A tryptophan on a surface loop, next to a threonine, is the landmark of this site on a bacterial nicotinamidase. The binder is a nanobody, and both chains are numbered sequentially rather than by an antibody scheme. All structures and binding effects here come from computation, not from experiments.

Target: MGKDVKKALVIIDVQKDFCEGGVLPASDTFSLIEPLNDAINWCVKNDILCVFTRDWHPVNHASFIEFGGTWKPHCVQGSEGAEFAEGLFIPGHSLIIDIETDSNKLNTTYSAFENTNLESKLDRLGIKEIAAAGIATDYCVRATVLDALKYGFKCTVLTDMVRAIDVMEIDSIEALGEMEDTGAKLLTSEEWMNVS

Starting nanobody, the first working design: QVQLVETGGGSVQAGDSLTLSCAASERNFRKYDVGWYRQVPGKEREPVAALPRIGGIANYADSVEGRFTISRDNAKNTMYLRMSSLKPEDTAVYYCAAGNPYITPGRFDYWGQGTQVTVSS

Predicted structure:
Amino acid sequence: MGKDVKKALVIIDVQKDFCEGGVLPASDTFSLIEPLNDAINWCVKNDILCVFTRDWHPVNHASFIEFGGTWKPHCVQGSEGAEFAEGLFIPGHSLIIDIETDSNKLNTTYSAFENTNLESKLDRLGIKEIAAAGIATDYCVRATVLDALKYGFKCTVLTDMVRAIDVMEIDSIEALGEMEDTGAKLLTSEEWMNVS
Amino acid sequence: QVQLVETGGGSVQAGDSLTLSCAASERNFRKYDVGWYRQVPGKEREPVAALPRIGGIANYADSVEGRFTISRDNAKNTMYLRMSSLKPEDTAVYYCAAGNPYITPGRFDYWGQGTQVTVSS
Repeated sequence: MGKDVKKALVIIDVQKDFCEGGVLPASDTFSLIEPLNDAINWCVKNDILCVFTRDWHPVNHASFIEFGGTWKPHCVQGSEGAEFAEGLFIPGHSLIIDIETDSNKLNTTYSAFENTNLESKLDRLGIKEIAAAGIATDYCVRATVLDALKYGFKCTVLTDMVRAIDVMEIDSIEALGEMEDTGAKLLTSEEWMNVS
Repeated sequence: QVQLVETGGGSVQAGDSLTLSCAASERNFRKYDVGWYRQVPGKEREPVAALPRIGGIANYADSVEGRFTISRDNAKNTMYLRMSSLKPEDTAVYYCAAGNPYITPGRFDYWGQGTQVTVSS
């Protein structure tokens, strides 16, 4: 294995509106915070970049019902709901990626790569591998991992560090299977830290 | 390629109730966000109700909240709009809509051909 392969941990959309009590909650999200903080601290100690993505919508986002979409307003720029989950550790030199910041009707996405500078920033830093954690397994995590694989990153999904919406019980299982079939590794955070 | 077919439109009196149905050709209809829109001649199509897959809570336009109810029966691949306390202002062509949230988050991609609802004073 190459000793000079640089990695990043990408923590996807761990925001109040996607946690229990929010506007569009996933299940079992409060249990995610302490293990995430342990993994983030490990990354800091090992000089591994932490990337935090967040939905950061204008008040007139195309996905909102009053503008022809399907959802209630959520993760609105500057709102409490858009804040990262309480207690989440965000190191001082972390990369923050804002997703879906414009009201463009043709351009809604779950992926942290689409219409952001994530790919170019990772490339400039020489990062070849990412590990993905966060919310939701079956939506934003899935879309981000599939895009990362398309760009040629080696991707690991931290299976103990993702939480799903699971409208149907099988949704998260199908999403993980798709990511694995497309080339992602499925590891626990402990397994990932041991091979890194 | 989802085909949507509305039924149940017609002419009624103010204060009456009417239920619209929308049948989908897609066997995996349960995976879709669904909604209803309406259009008055000479105006833009406006949202009436949405039932997103995520969250499962119906969203309504202010003008119909408390009077209209959107629902779905995934086993029959059908959604419904139950309209009560109808007003002449509810007269419009009603369109059902569906979108695949895995492809286009929060948007509708497929539309029915519409069914006329006319509410007389």

## Variant 1

Would the nanobody bind better or worse after P52H and G106Y?

Prediction: Worse. In the working design, CDR2's Pro52 rests on target Thr70 and Trp71, and CDR3's Gly106 makes a backbone hydrogen bond with Thr70. The variant has no reliable pose, perhaps because larger residues crowd this loop.

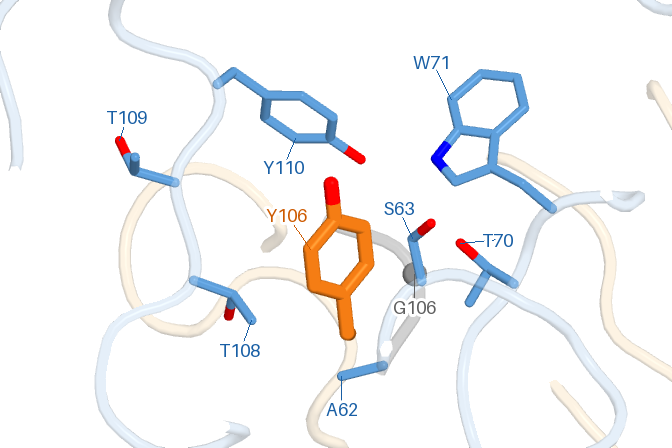
G106Y near target Thr70 and Trp71, with the old residue gray, the new side chain orange and target residues blue. In every panel, a dashed line is a polar contact in that particular model; the text goes by what most predictions agree on, which may be fewer bonds.

## Variant 2

True or false: D33S, A50G and I54V together loosen binding.

Prediction: True, by a lot. CDR1's Asp33 and CDR2's Ala50 touch target Thr70, while CDR2's Ile54 nestles among target Leu24, Trp71, Tyr139 and Ile165. Shrinking them all may leave gaps, but no dependable model emerges.

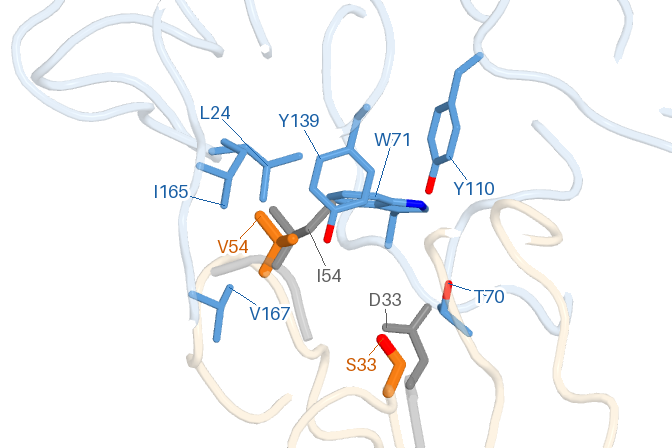
I54V and D33S beside target Leu24, Thr70 and Trp71.

## Variant 3

Can you say whether P52Y, R53I and R107V weaken or strengthen the grip?

Prediction: They weaken it greatly. Besides Pro52, they replace CDR2's Arg53, which pairs with target Asp171, and CDR3's Arg107, which hydrogen-bonds to target Lys105's backbone. The new side chains can make neither bond, though the uncertain pose leaves the cause open.

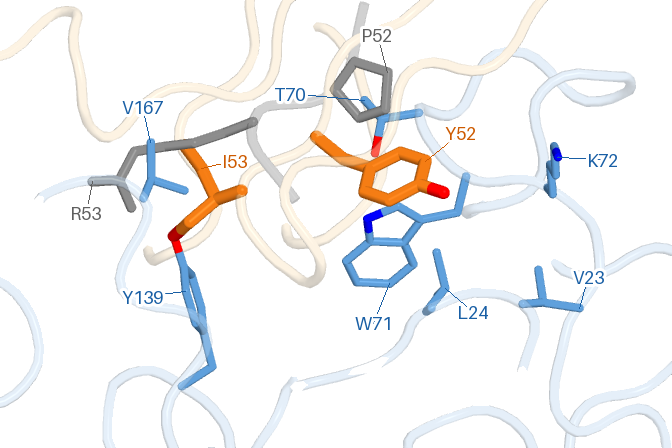
P52Y and R53I near target Trp71, Tyr139 and Val167.

## Variant 4

Do R30Y, I54T and R107K hurt binding?

Prediction: Yes, badly, and no trustworthy pose remains. CDR1's Arg30 only grazes target Met168, and lysine keeps the charge at binder position 107. Polar threonine in Ile54's hydrophobic niche is a plausible, unproven cause.

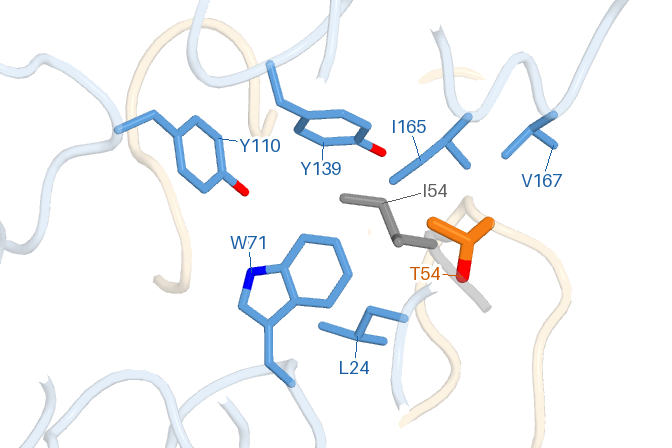
I54T among target Leu24, Trp71, Tyr139 and Ile165.

## Variant 5

Might the P52I, R107N variant bind more poorly?

Prediction: Yes, far more poorly. The binder gives up its compact proline against target Trp71 and its long arginine along target Leu106 and Thr108. Without a credible pose, their effects cannot be separated.

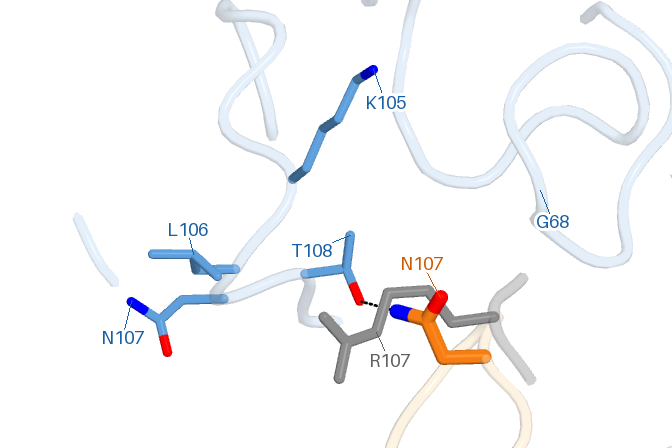
R107N beside target Lys105, Leu106 and Thr108.

## Variant 6

Is binding better or worse after R107T alone?

Prediction: Worse. Threonine touches target Lys105 but loses the arginine's hydrogen bond there and its contact with target Leu106 and Thr108. Binder Asp33 also loses its hydrogen bond to target Thr70. Arginine's reach and polar tip seem to matter.

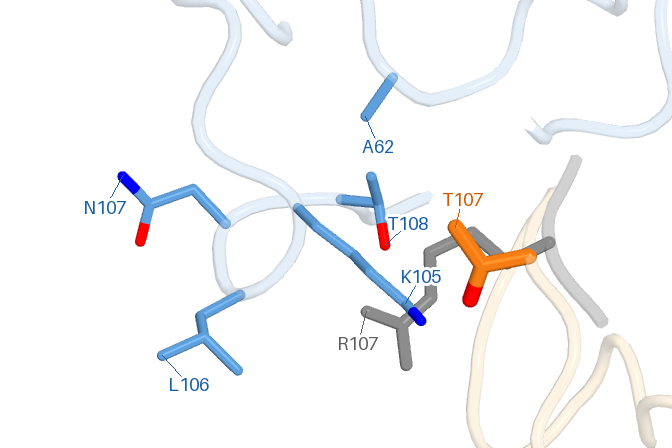
R107T near target Lys105 and Thr108.

## Variant 7

True or false: R53W, G99S and N100D make binding less tight.

Prediction: False; it is roughly equal, and the working design stays. Binder Trp53 lies against target Tyr139 and Asp171 without arginine's polar bonds, while CDR3 positions 99 and 100 make no lasting contact. Binder Arg30 and Lys31 gain salt bridges to target Asp171 and Glu174, perhaps offsetting losses that include CDR3 contacts with target Tyr110 and Tyr139.

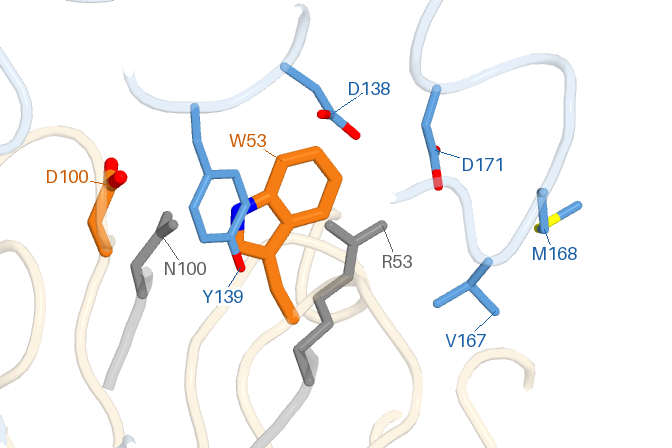
R53W and N100D with target Tyr139 and Asp171.

## Variant 8

Would you say P101F, G106T and R107Y weaken or strengthen the grip?

Prediction: They weaken it sharply, leaving no convincing pose. Binder Pro101 and Gly106 hydrogen-bond through their backbones to target Tyr110 and Thr70. Proline and glycine have unusual backbone preferences, so replacing them may reshape CDR3, on top of losing Arg107.

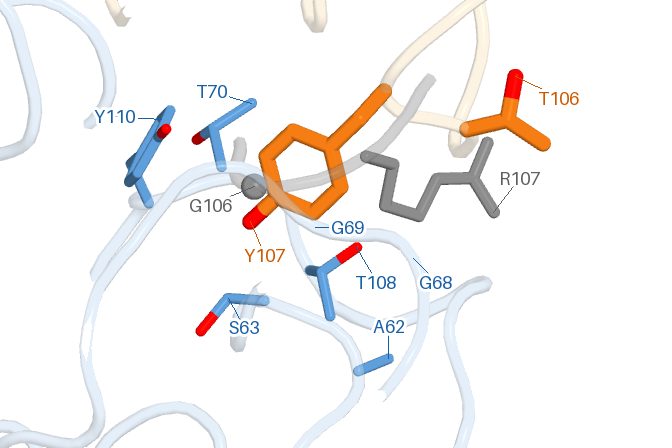
R107Y and G106T near target Thr70, Thr108 and Tyr110.

## Variant 9

Does combining D33Y with F108I hurt binding?

Prediction: Yes, severely. Binder Asp33 and CDR3's Phe108 both touch target Thr70. A bulky tyrosine may not fit there, or isoleucine may replace the ring poorly; the pose is too uncertain to tell.

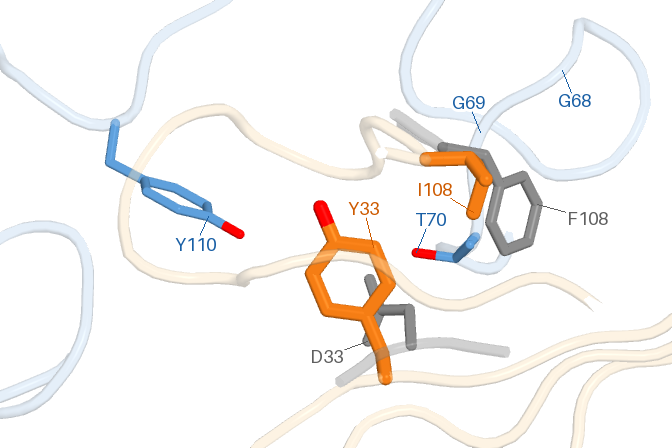
D33Y and F108I around target Thr70.

## Variant 10

Might R53F be expected to bind more poorly?

Prediction: No, it should bind better, and it becomes the working design. Arginine's salt bridge to target Asp171 and hydrogen bond to Tyr139 disappear, while phenylalanine keeps contact with Val167 and adds Met168. A nonpolar side chain apparently suits this patch, perhaps because exposed salt bridges gain little in competition with water.

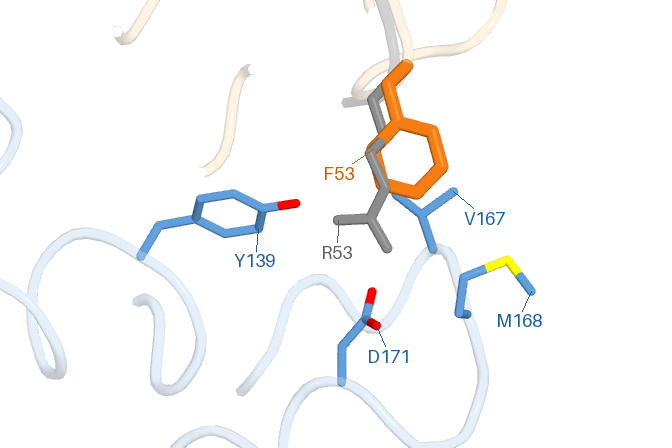
R53F beside target Val167 and Met168.

## Variant 11

Would binding be better or worse after F53L and Y102R?

Prediction: Much better, so both are carried forward. Binder Leu53 keeps target Val167 but leaves Met168. In CDR3, Arg102 lies against target Tyr139 as tyrosine did and adds a salt bridge to Glu174. Positive charge plausibly suits this acidic helix, though neither mutation is tested alone.

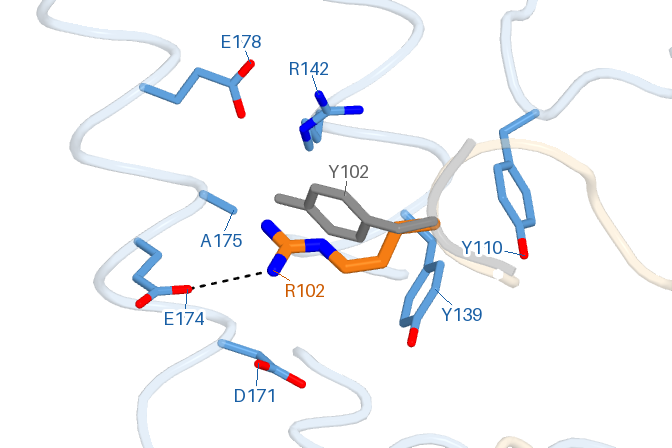
Y102R near target Tyr139 and Glu174.

## Variant 12

True or false: the D33V, I54V, G55L variant binds less tightly than the working design.

Prediction: True, far less tightly. Binder Val33 still touches target Thr70, but Val54 loses Trp71, Tyr139 and Ile165, keeping Leu24 and meeting Pro25. CDR2's Leu55 finds no stable partner where glycine brushed target Val23 and Leu24. The pose shifts, taking binder Pro52 off target Thr70 and Trp71, which suggests CDR2 has lost its seat.

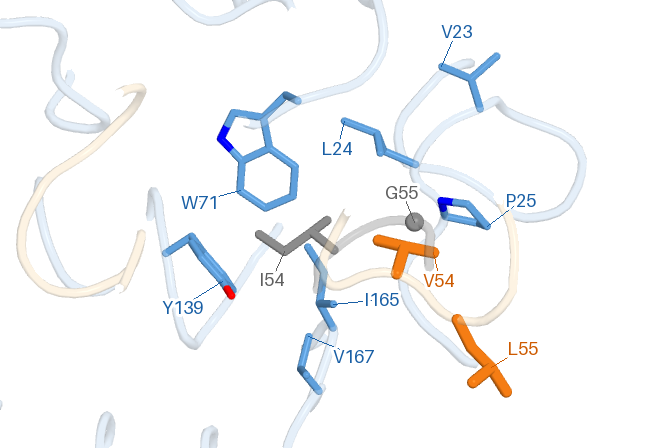
I54V and G55L near target Leu24, Pro25 and Trp71.

## Variant 13

Can you tell whether I54Y, R102M and R107L weaken or strengthen the grip?

Prediction: They weaken it. Binder Tyr54 keeps isoleucine's partners, adding target Phe18 and a backbone hydrogen bond to Trp71. However, Met102 cannot pair with target Glu174, and Leu107 loses the hydrogen bonds that Arg107 now makes to the backbone of target Ala62 and Phe67. Binder Pro105 also leaves target Trp71. These losses may outweigh any gain.

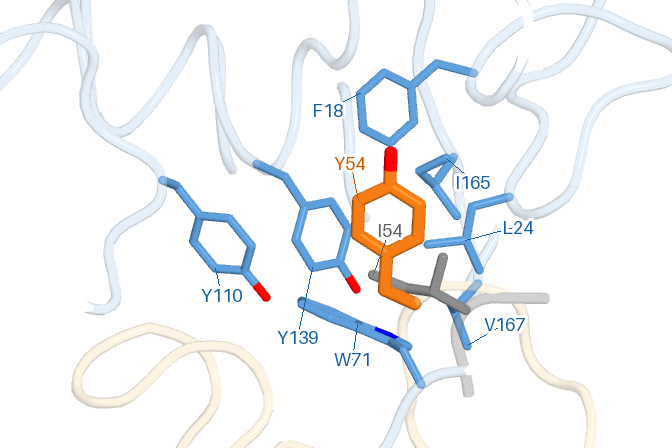
I54Y among target Phe18, Leu24, Trp71 and Tyr139.

## Variant 14

Do R30E, K31R and N100D hurt binding?

Prediction: No, they help, and all three enter the working design. In CDR1, Glu30 settles against target Met168, which arginine only skimmed. Binder Arg31 also reaches Met168 and forms a salt bridge with target Asp171, where lysine had no steady partner. Binder Asp100 makes no lasting contact, so CDR1 is the likelier source of the gain.

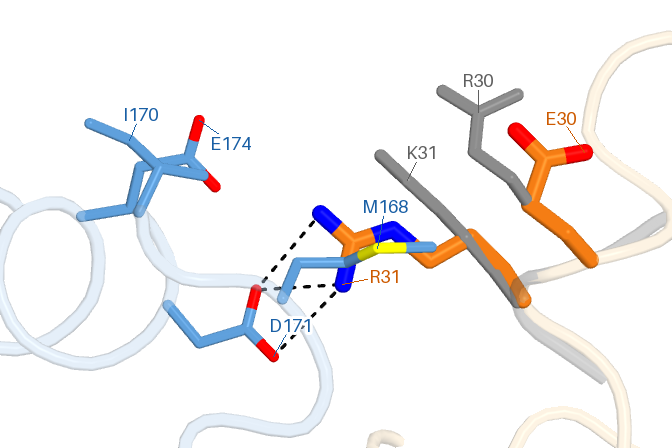
K31R and R30E beside target Met168 and Asp171.

## Variant 15

Might the E30R, L53W, P105K variant bind more poorly?

Prediction: Yes, much more poorly, with no reliable pose. Binder Glu30 and Leu53 cover target Met168 and Val167, and CDR3's Pro105 fits against target Trp71, Thr108, Thr109 and Tyr110. Earlier designs tolerate Arg30 and Trp53, so suspicion falls on the long, charged lysine in proline's snug place.

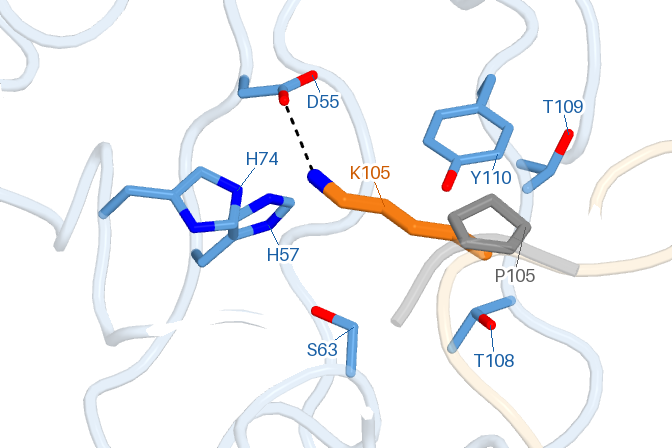
P105K near target Thr108, Thr109 and Tyr110.

## Variant 16

Is binding better or worse after I54M, T104I and F108V?

Prediction: Worse. Binder Met54 keeps target Trp71 and Tyr139 but misses Leu24 and Ile165. In CDR3, Val108 only skims target Thr70, and position 104 just brushes target Thr108 either way. Binder Pro105 also loses target Thr108. Looser packing probably outweighs the hydrogen bonds gained to Thr70.

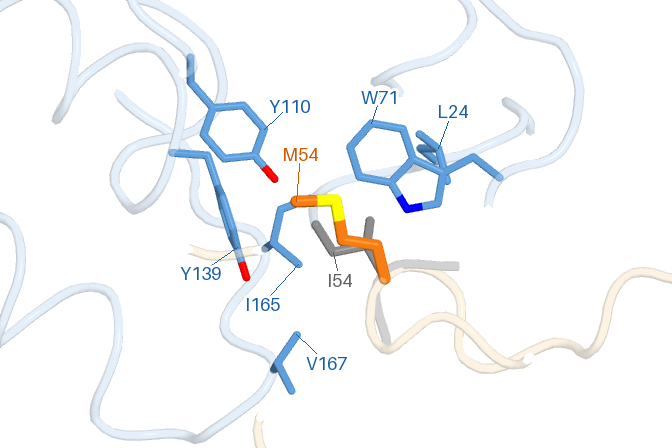
I54M among target Leu24, Trp71, Tyr139 and Ile165.

## Variant 17

True or false: D33Y, R102Y and R107L loosen binding.

Prediction: True, greatly, and no dependable pose is found. Binder Asp33 by now only grazes target Thr70, but tyrosine may crowd it. The binder also loses Arg102 against target Tyr139 and Arg107's hydrogen bonds to target Ala62 and Phe67. No single cause stands out.

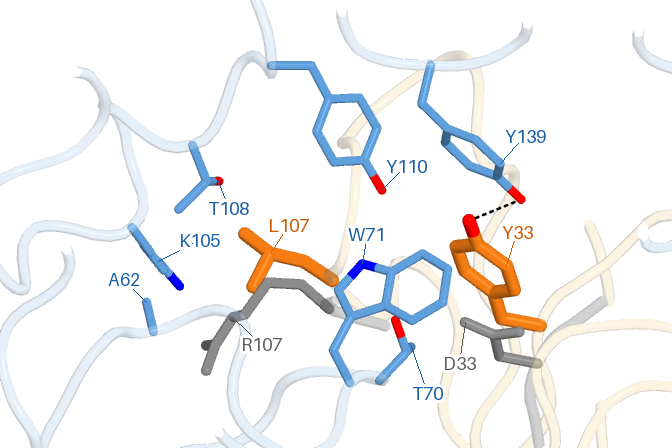
R107L and D33Y near target Ala62, Thr70 and Thr108.

## What the target wants

The best design is variant 14, which carries R30E, K31R, R53L, N100D and Y102R relative to the start. It has a confidently modelled interface and is predicted to bind far better than the starting nanobody.

Final sequence: QVQLVETGGGSVQAGDSLTLSCAASERNFERYDVGWYRQVPGKEREPVAALPLIGGIANYADSVEGRFTISRDNAKNTMYLRMSSLKPEDTAVYYCAAGDPRITPGRFDYWGQGTQVTVSS

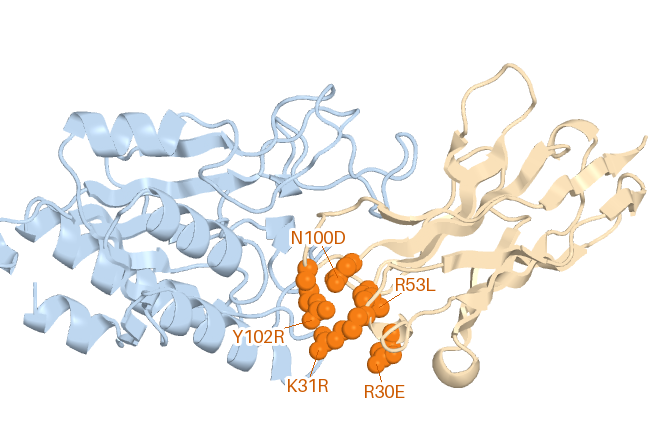
The final complex, with the target pale blue, the nanobody pale orange and side chains that differ from the start as orange spheres.

The predictions favor a close fit around target Thr70 and Trp71, supplied by binder Ala50, Pro52, Pro105, Gly106 and Phe108, with framework Tyr37 and CDR2's Asn59 hydrogen-bonding to the same loop's backbone. They favor isoleucine at binder position 54 for the hydrophobic niche, and arginine at 107 to reach the target's backbone oxygens.

The modelled gains come at the edge: leucine or phenylalanine at binder position 53 against target Val167, Glu30 against target Met168, and arginines at 31 and 102 near the acidic helix. Arg31 pairs with target Asp171, while Arg102 rests on target Tyr139, its salt bridge to Glu174 absent from the final model.

The predictions disfavor bulkier residues at binder positions 33, 52, 105 and 106, and replacing Ile54, Arg107 or Phe108. Of these positions, only 107 is changed alone, so the other warnings rest on combined mutations.